Fitting an antibody Fv to a putative zinc ribbon protein

The site on this target, a putative zinc ribbon domain-containing protein, poses a mixed chemical problem. Greasy methionines and prolines lie beside acidic glutamates and loops with exposed backbone. A binder has to cover the nonpolar surface without stranding the polar groups that lose their water along the way. All the structures and outcomes here are model predictions, not experimental results.

Target sequence: MEEKYCQSCAMPMGDTDEMYGSNLDGTKNEDYCKYCYMEGTFTSDISMEKMIEVCVPHMVSANSAMNEDEARKMMKEFFPTLKRWKIG

Starting Fv: VH: QVQLVQSGAEVKKPGSSVKVSCKASGYTSLLNGFSWVRQAPGQGLEYLGYIALLILTANYNEKFKGRVTITADKSTSTAYMELSSLRSEDTAVYYCARFSLYADFPFGKEVWGQGTMVTVSS VL: DVVMTQSPLSLPVTLGQPASISCRSSQSVLNSFGINLLNWFQQRPGQSPRRLIYKASTRASGVPDRFSGSGSGTDFTLKISRVEAEDVGVYYCMQGRQSPPTFGQGTKLEIK

Predicted starting complex, target first:
Amino acid sequence: MEEKYCQSCAMPMGDTDEMYGSNLDGTKNEDYCKYCYMEGTFTSDISMEKMIEVCVPHMVSANSAMNEDEARKMMKEFFPTLKRWKIG
Amino acid sequence: QVQLVQSGAEVKKPGSSVKVSCKASGYTSLLNGFSWVRQAPGQGLEYLGYIALLILTANYNEKFKGRVTITADKSTSTAYMELSSLRSEDTAVYYCARFSLYADFPFGKEVWGQGTMVTVSS
Amino acid sequence: DVVMTQSPLSLPVTLGQPASISCRSSQSVLNSFGINLLNWFQQRPGQSPRRLIYKASTRASGVPDRFSGSGSGTDFTLKISRVEAEDVGVYYCMQGRQSPPTFGQGTKLEIK
Repeated sequence: MEEKYCQSCAMPMGDTDEMYGSNLDGTKNEDYCKYCYMEGTFTSDISMEKMIEVCVPHMVSANSAMNEDEARKMMKEFFPTLKRWKIG
Repeated sequence: QVQLVQSGAEVKKPGSSVKVSCKASGYTSLLNGFSWVRQAPGQGLEYLGYIALLILTANYNEKFKGRVTITADKSTSTAYMELSSLRSEDTAVYYCARFSLYADFPFGKEVWGQGTMVTVSS
Repeated sequence: DVVMTQSPLSLPVTLGQPASISCRSSQSVLNSFGINLLNWFQQRPGQSPRRLIYKASTRASGVPDRFSGSGSGTDFTLKISRVEAEDVGVYYCMQGRQSPPTFGQGTKLEIK
């Protein structure tokens, strides 16, 4: 099964609607989490690089495997594939 | 609940290779990865490396340089660890563990497999 | 490699009494974000390891509140407020700040 994840910060959305962001009309946004997108707009106007730096501490603190340099390197490769950060 | 099921125990001769599998039951996220850790009889824990599923990037403990290979098959939710040029010192229980990039939500729990005993003897 | 040193290595405890395990790292495990990348694991006899604590003081999901972690930098402590029979096993600290992650030698907790 494929899990949905936020197209801005890569956070998994889960099985319920709790983590999903919202459209202007209040409905669930299918692409972004509540921390990145609310009421039809992004909650912050920051660069991809800044978003990676915001996410890295949460990633390294969450698991016993990856250090911060490894997490940063992986996210710099991955984030450009996300809808918010795609060029084109 | 997610469970990790590892392949069965192995008895190997020095100089040979072993490949241990670790299959996740239930769902698997691309934001997951698999770590491998071993424990020699009566000894502590030693880290081998991990693979992150997002871009299939593996990272290794340099102590095992050239002898360990960690791979994964996304379609079967299975990770593999292969250790070559086996020595008697490699006799250990080998564990896999699934981790997530985000632990503070329902899908972020670290889960360990049951362990696979690998015995290297002549 | 970062060396993790645990004390004591053997810890006999009377049922219902507190227990305390020390862990010292050869280098700081505090990262540039102010987070101590220090984990505690429990391994019950015959079982796989289980993560109890991460970030030095955060309990993993499902871990009883009698377990607590503290410390920063190089010195860390795992405490069990009231030891229960099910707490028998070996406890490991582990740093995730520097590659490779490394474990302490373990502390065997027994009921005396």

Numbering runs sequentially along each chain. Binder residues are marked VH or VL, and unmarked residues belong to the target. Each variant is compared with the working design, the best one so far.

What happens with VH Y50K in CDR-H2 and VL F33W in CDR-L1? The variant is a poorer predicted binder. VH Y50 lies against A65, M66 and E70 and hydrogen bonds to E70. Lysine forms a salt bridge with E70 but keeps only the A65 packing. The tryptophan adds V60 to the old ring's contacts with V56, P57 and E68. Either substitution could be responsible.

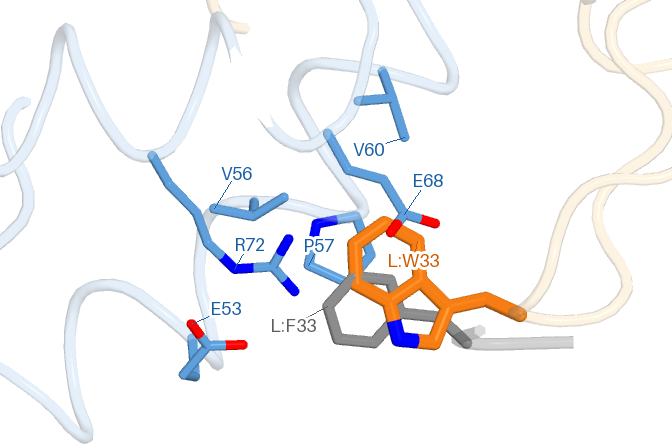
VL F33W near V56, P57, V60 and E68, with the old side chain gray, the new one orange and target residues blue. Each close-up shows one of several predicted models, with close polar atoms joined by dashes; only those that persist from model to model count as bonds in the text.

What if VH Y50K comes with VH F105M in CDR-H3? This too gives a poorer predicted binder. Methionine keeps the contact with P12, while lysine bonds to E70 and the A65 backbone but again leaves M66. The shared substitution suggests that a salt bridge does not repay the loss of the ring.

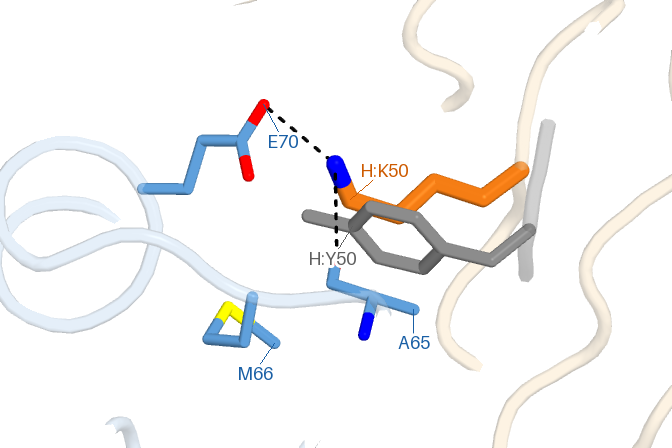
VH Y50K beside A65, M66 and E70.

How do VH Y102V in CDR-H3 and VL I35L in CDR-L1 fare? Predicted binding is about the same. The tyrosine bonds to the C9 backbone and touches A10, M11, P12 and M59, whereas valine reaches only P12. The leucine keeps P57 and loses S61. VH L101 picks up M59, which may partly compensate.

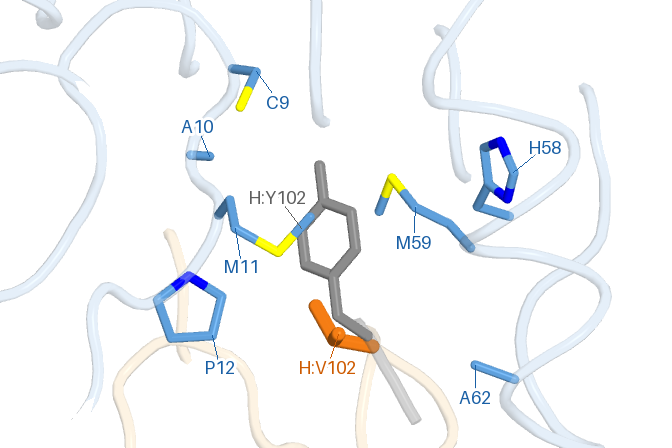
VH Y102V among C9, A10, M11, P12 and M59.

What about two asparagines, VH Y50N and, in CDR-H3, VH F107N? The result is a comparable predicted binder. VH N50 gives up M66 and E70, but both it and VH Y47 bond to the A65 backbone, perhaps offsetting the loss. VH F107 only grazes the target and has little to lose.

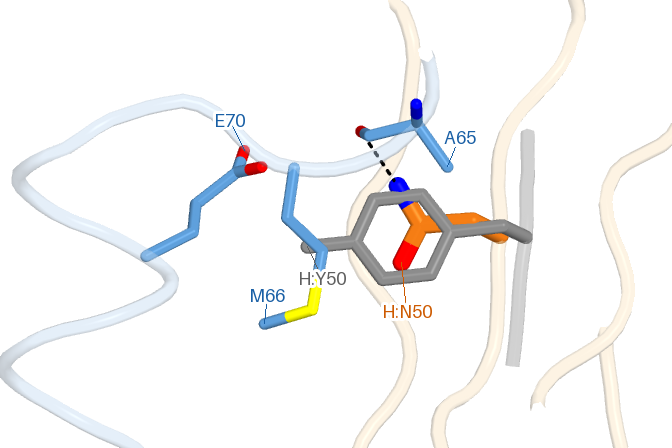
VH Y50N with A65, M66 and E70.

What comes of VH Y102W with VL L37R in CDR-L1? This is a better predicted binder, and it becomes the working design. Tryptophan keeps the tyrosine's packing, adds H58 and moves the backbone hydrogen bond from C9 to A10. Where leucine only rested against V60, arginine also bonds to the backbones of V60, N63 and M66. Its several hydrogen bond donors plausibly suit the carbonyls exposed where a helix ends in a loop, though either substitution could supply the gain.

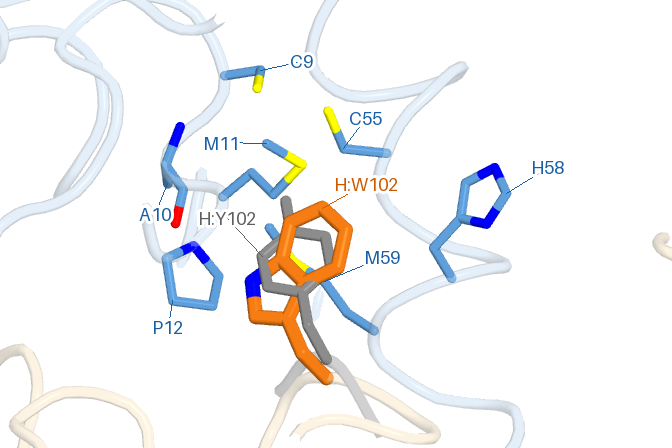
VH Y102W among C9, A10, P12, H58 and M59.

How does the design respond to VH Y50A with VH S100D in CDR-H3? It becomes a far poorer predicted binder. Alanine scarcely reaches A65 and abandons M66 and E70. The aspartate, like the serine, only brushes N63. Lost ring packing is a likely cost, and a charge with no evident partner may add to it.

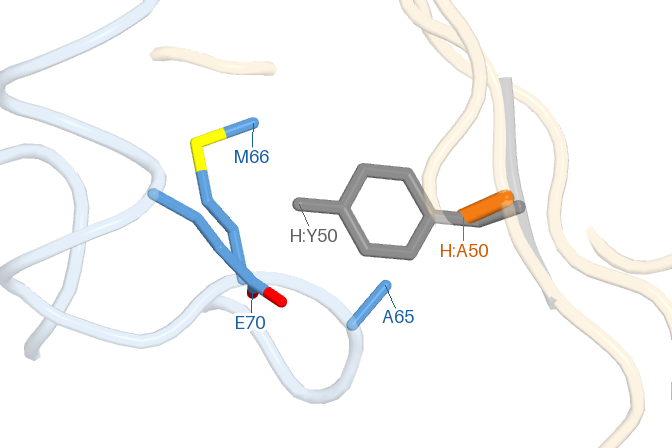
VH Y50A facing A65, M66 and E70.

What do VL R37M and, in CDR-L3, VL P101L do? They make a poorer predicted binder. Methionine touches V60 and S61, and leucine sits closer against A65 than proline did. But the arginine's backbone bonds vanish, as do bonds from VL R51 to A62 and VH E110 to S64. Extra nonpolar contact seems a weak replacement for hydrogen bonds along this loop.

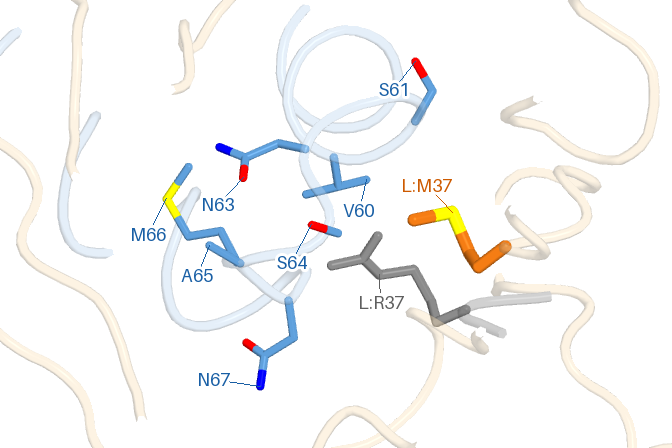
VL R37M beside V60, S61, N63 and M66.

What follows from VH A52V in CDR-H2 with VH W102R? Predicted binding hardly moves, so the working design stays. Valine, like alanine, only skims M66 and M74. Arginine bonds to the C9 backbone and lies along M11 and H58, giving up A10, P12 and M59. An aromatic ring appears dispensable at VH 102.

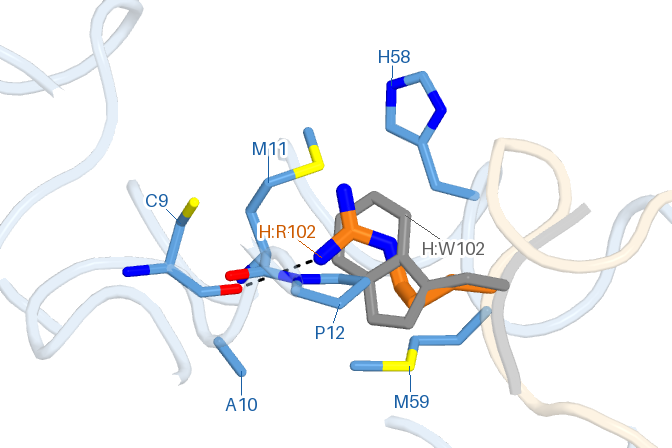
VH W102R near C9, M11 and H58.

And two tyrosines, VH W102Y and VH F105Y? The variant is a similar predicted binder and is not kept. VH Y102 covers the same residues as the tryptophan, with its hydrogen bond back on C9, and VH Y105 still meets P12. That hints that the earlier gain owed more to VL R37 than to VH W102.

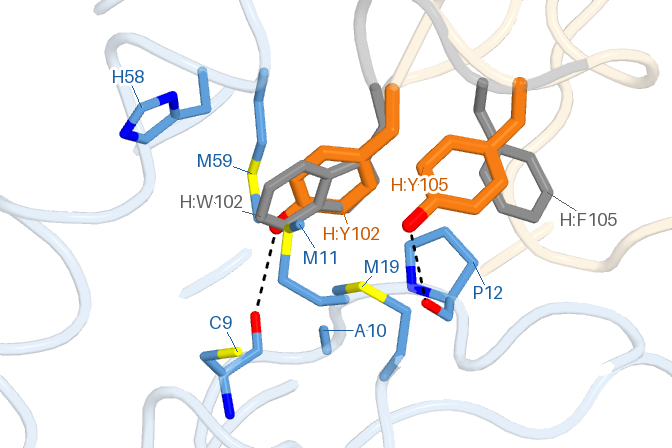
VH W102Y and VH F105Y with C9, A10, P12, H58 and M59.

Where does VH W102L lead alongside VL N31D in CDR-L1? It leads to a poorer predicted binder. Leucine retains only P12. VL N31 had hydrogen bonded to E68, and aspartate replaces that bond with a negative charge next to the glutamate. Since a variant with valine at VH 102 was tolerated, repulsion is a reasonable suspect, though the two effects are not separated.

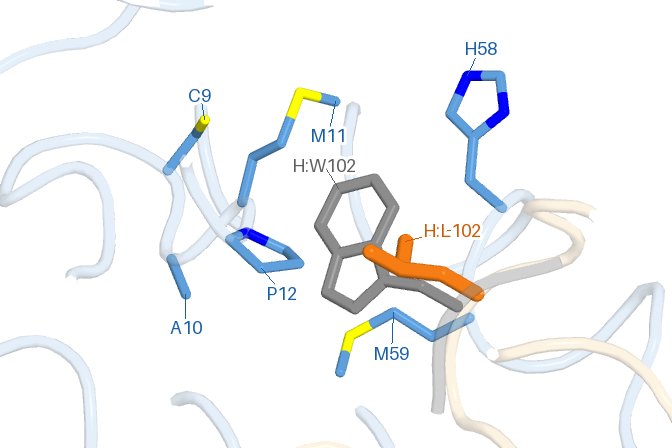
VH W102L among A10, M11, P12, H58 and M59.

What is the effect of VH S100A and VH F105D, both in CDR-H3? Together they give a better predicted binder, and both join the working design. Alanine stays at the fringe of N63, as serine did. Aspartate keeps the P12 contact despite sitting near the like charge of E3. VH F107 now settles against E3, G14 and D15, so the loop may be seated more favorably, but the substituted residues' own contacts do not explain the gain.

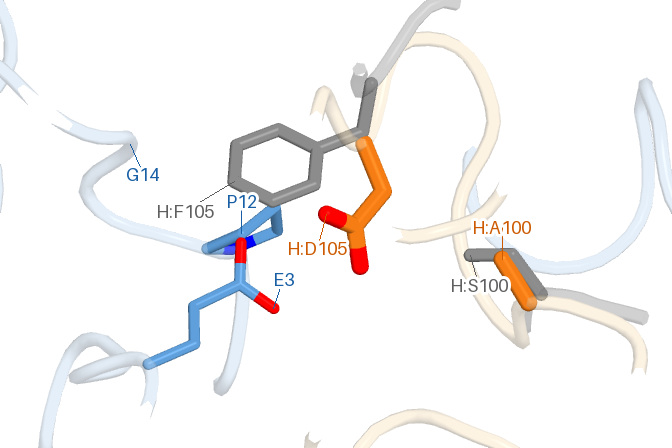
VH F105D and VH S100A, shown with E3, P12 and G14.

How about VL K55D in CDR-L2 with VL M94N in CDR-L3? Predicted binding is essentially unchanged, and neither is carried forward. Aspartate touches and hydrogen bonds to S61 just as lysine did, suggesting that this neutral hydroxyl accepts either charge. The asparagine largely loses methionine's contact with S64.

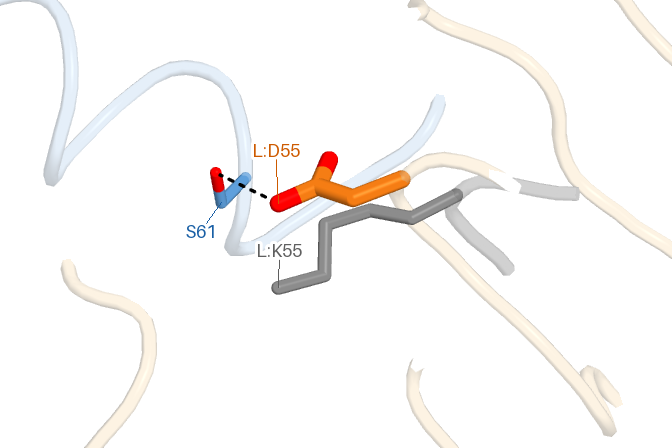
VL K55D next to S61.

What does VH Y50N do when paired with VH P106A in CDR-H3? The pair yields a poorer predicted binder. Asparagine again trades M66 and E70 for a bond to the A65 backbone. Alanine loses the proline's contact with G14, and VH Y27 lets go of M1 and E3. Because VH Y50N was tolerated before, losing a loop-stiffening proline may matter, although the surrounding design has changed too.

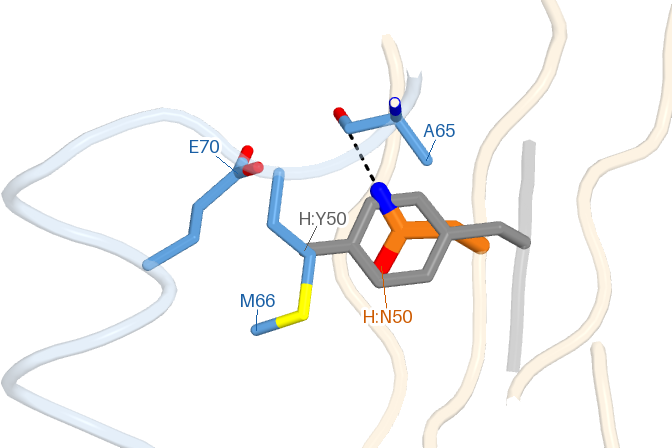
VH Y50N near A65, M66 and E70.

What if CDR-L1 takes VL R37L while CDR-H1 takes VH S29R? A poorer predicted binder results. Leucine cannot make the backbone bonds to V60, N63 and M66, and finds no lasting contact here. VH R29 touches E3, but loses serine's hydrogen bond and forms no salt bridge despite its opposite charge.

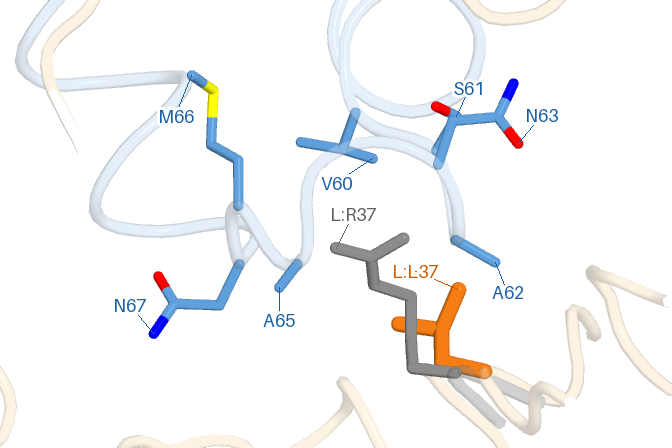
VL R37L alongside V60, N63 and M66.

How does VL R37L fare with VH D105G? This variant is a much poorer predicted binder. Leucine reaches V60, but the backbone bonds are again missing. Glycine nearly loses P12, VH F107 leaves G14, and VH Y27 loses M1 and its bond to E3. A more flexible CDR-H3 may compound the loss of the arginine.

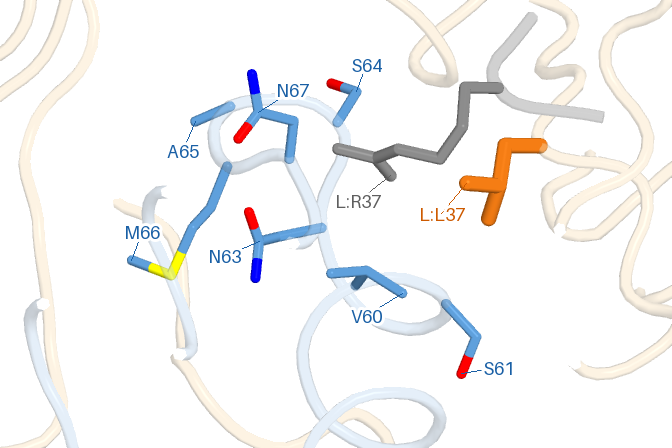
VL R37L with V60, N63, S64 and M66.

What happens with VH S35R in CDR-H1 and VH F99I in CDR-H3? The outcome is a poorer predicted binder. Serine hardly met the target, while arginine bonds to S64. Isoleucine keeps A65 but loses N63. Nearby, VH Y50 parts from E70 and VH L101 from M66, so the new side chains may disturb their neighbors.

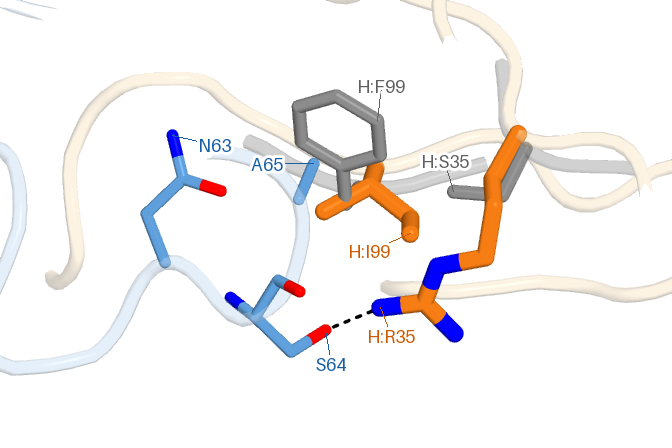
VH F99I and VH S35R around N63, S64 and A65.

The best design overall carries VH S100A, VH Y102W, VH F105D and VL L37R. It is a far better predicted binder than the starting Fv, with moderate confidence in its modelled interface.

Final Fv: VH: QVQLVQSGAEVKKPGSSVKVSCKASGYTSLLNGFSWVRQAPGQGLEYLGYIALLILTANYNEKFKGRVTITADKSTSTAYMELSSLRSEDTAVYYCARFALWADDPFGKEVWGQGTMVTVSS VL: DVVMTQSPLSLPVTLGQPASISCRSSQSVLNSFGINRLNWFQQRPGQSPRRLIYKASTRASGVPDRFSGSGSGTDFTLKISRVEAEDVGVYYCMQGRQSPPTFGQGTKLEIK

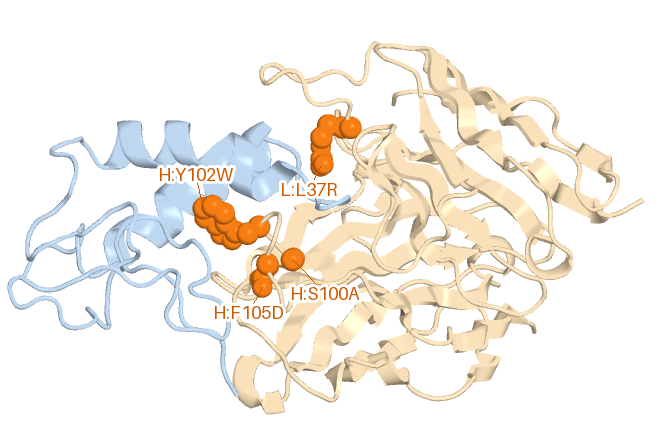
The final complex, with the target pale blue, the binder pale orange and the side chains changed from the start as orange spheres.

So what does this target want? The predictions favor arginine at VL 37, donating hydrogen bonds to the backbones of V60, N63 and M66. Every variant that exchanges it for a nonpolar residue is a poorer predicted binder. They also favor tyrosine at VH 50, which combines packing over A65 and M66 with a bond to E70. Lysine and alanine there accompany losses, and asparagine gives mixed results.

VH 102 is more forgiving: tryptophan spans the surface from A10 to M59, but tyrosine, arginine and valine all appear in variants that hold level. Elsewhere in CDR-H3, the predictions favor VH A100 with VH D105, while VH P106 and VH F107 lie against G14. Nonpolar VH L54, VH I55 and VH L101 cover the M74 and F78 patch, though no variant tests them.

The predictions argue against an acid at VL 31 facing E68, glycine at VH 105, alanine at VH 106, and arginine at VH 35 combined with isoleucine at VH 99. Since the substitutions all come in pairs, each preference at a single position remains an inference.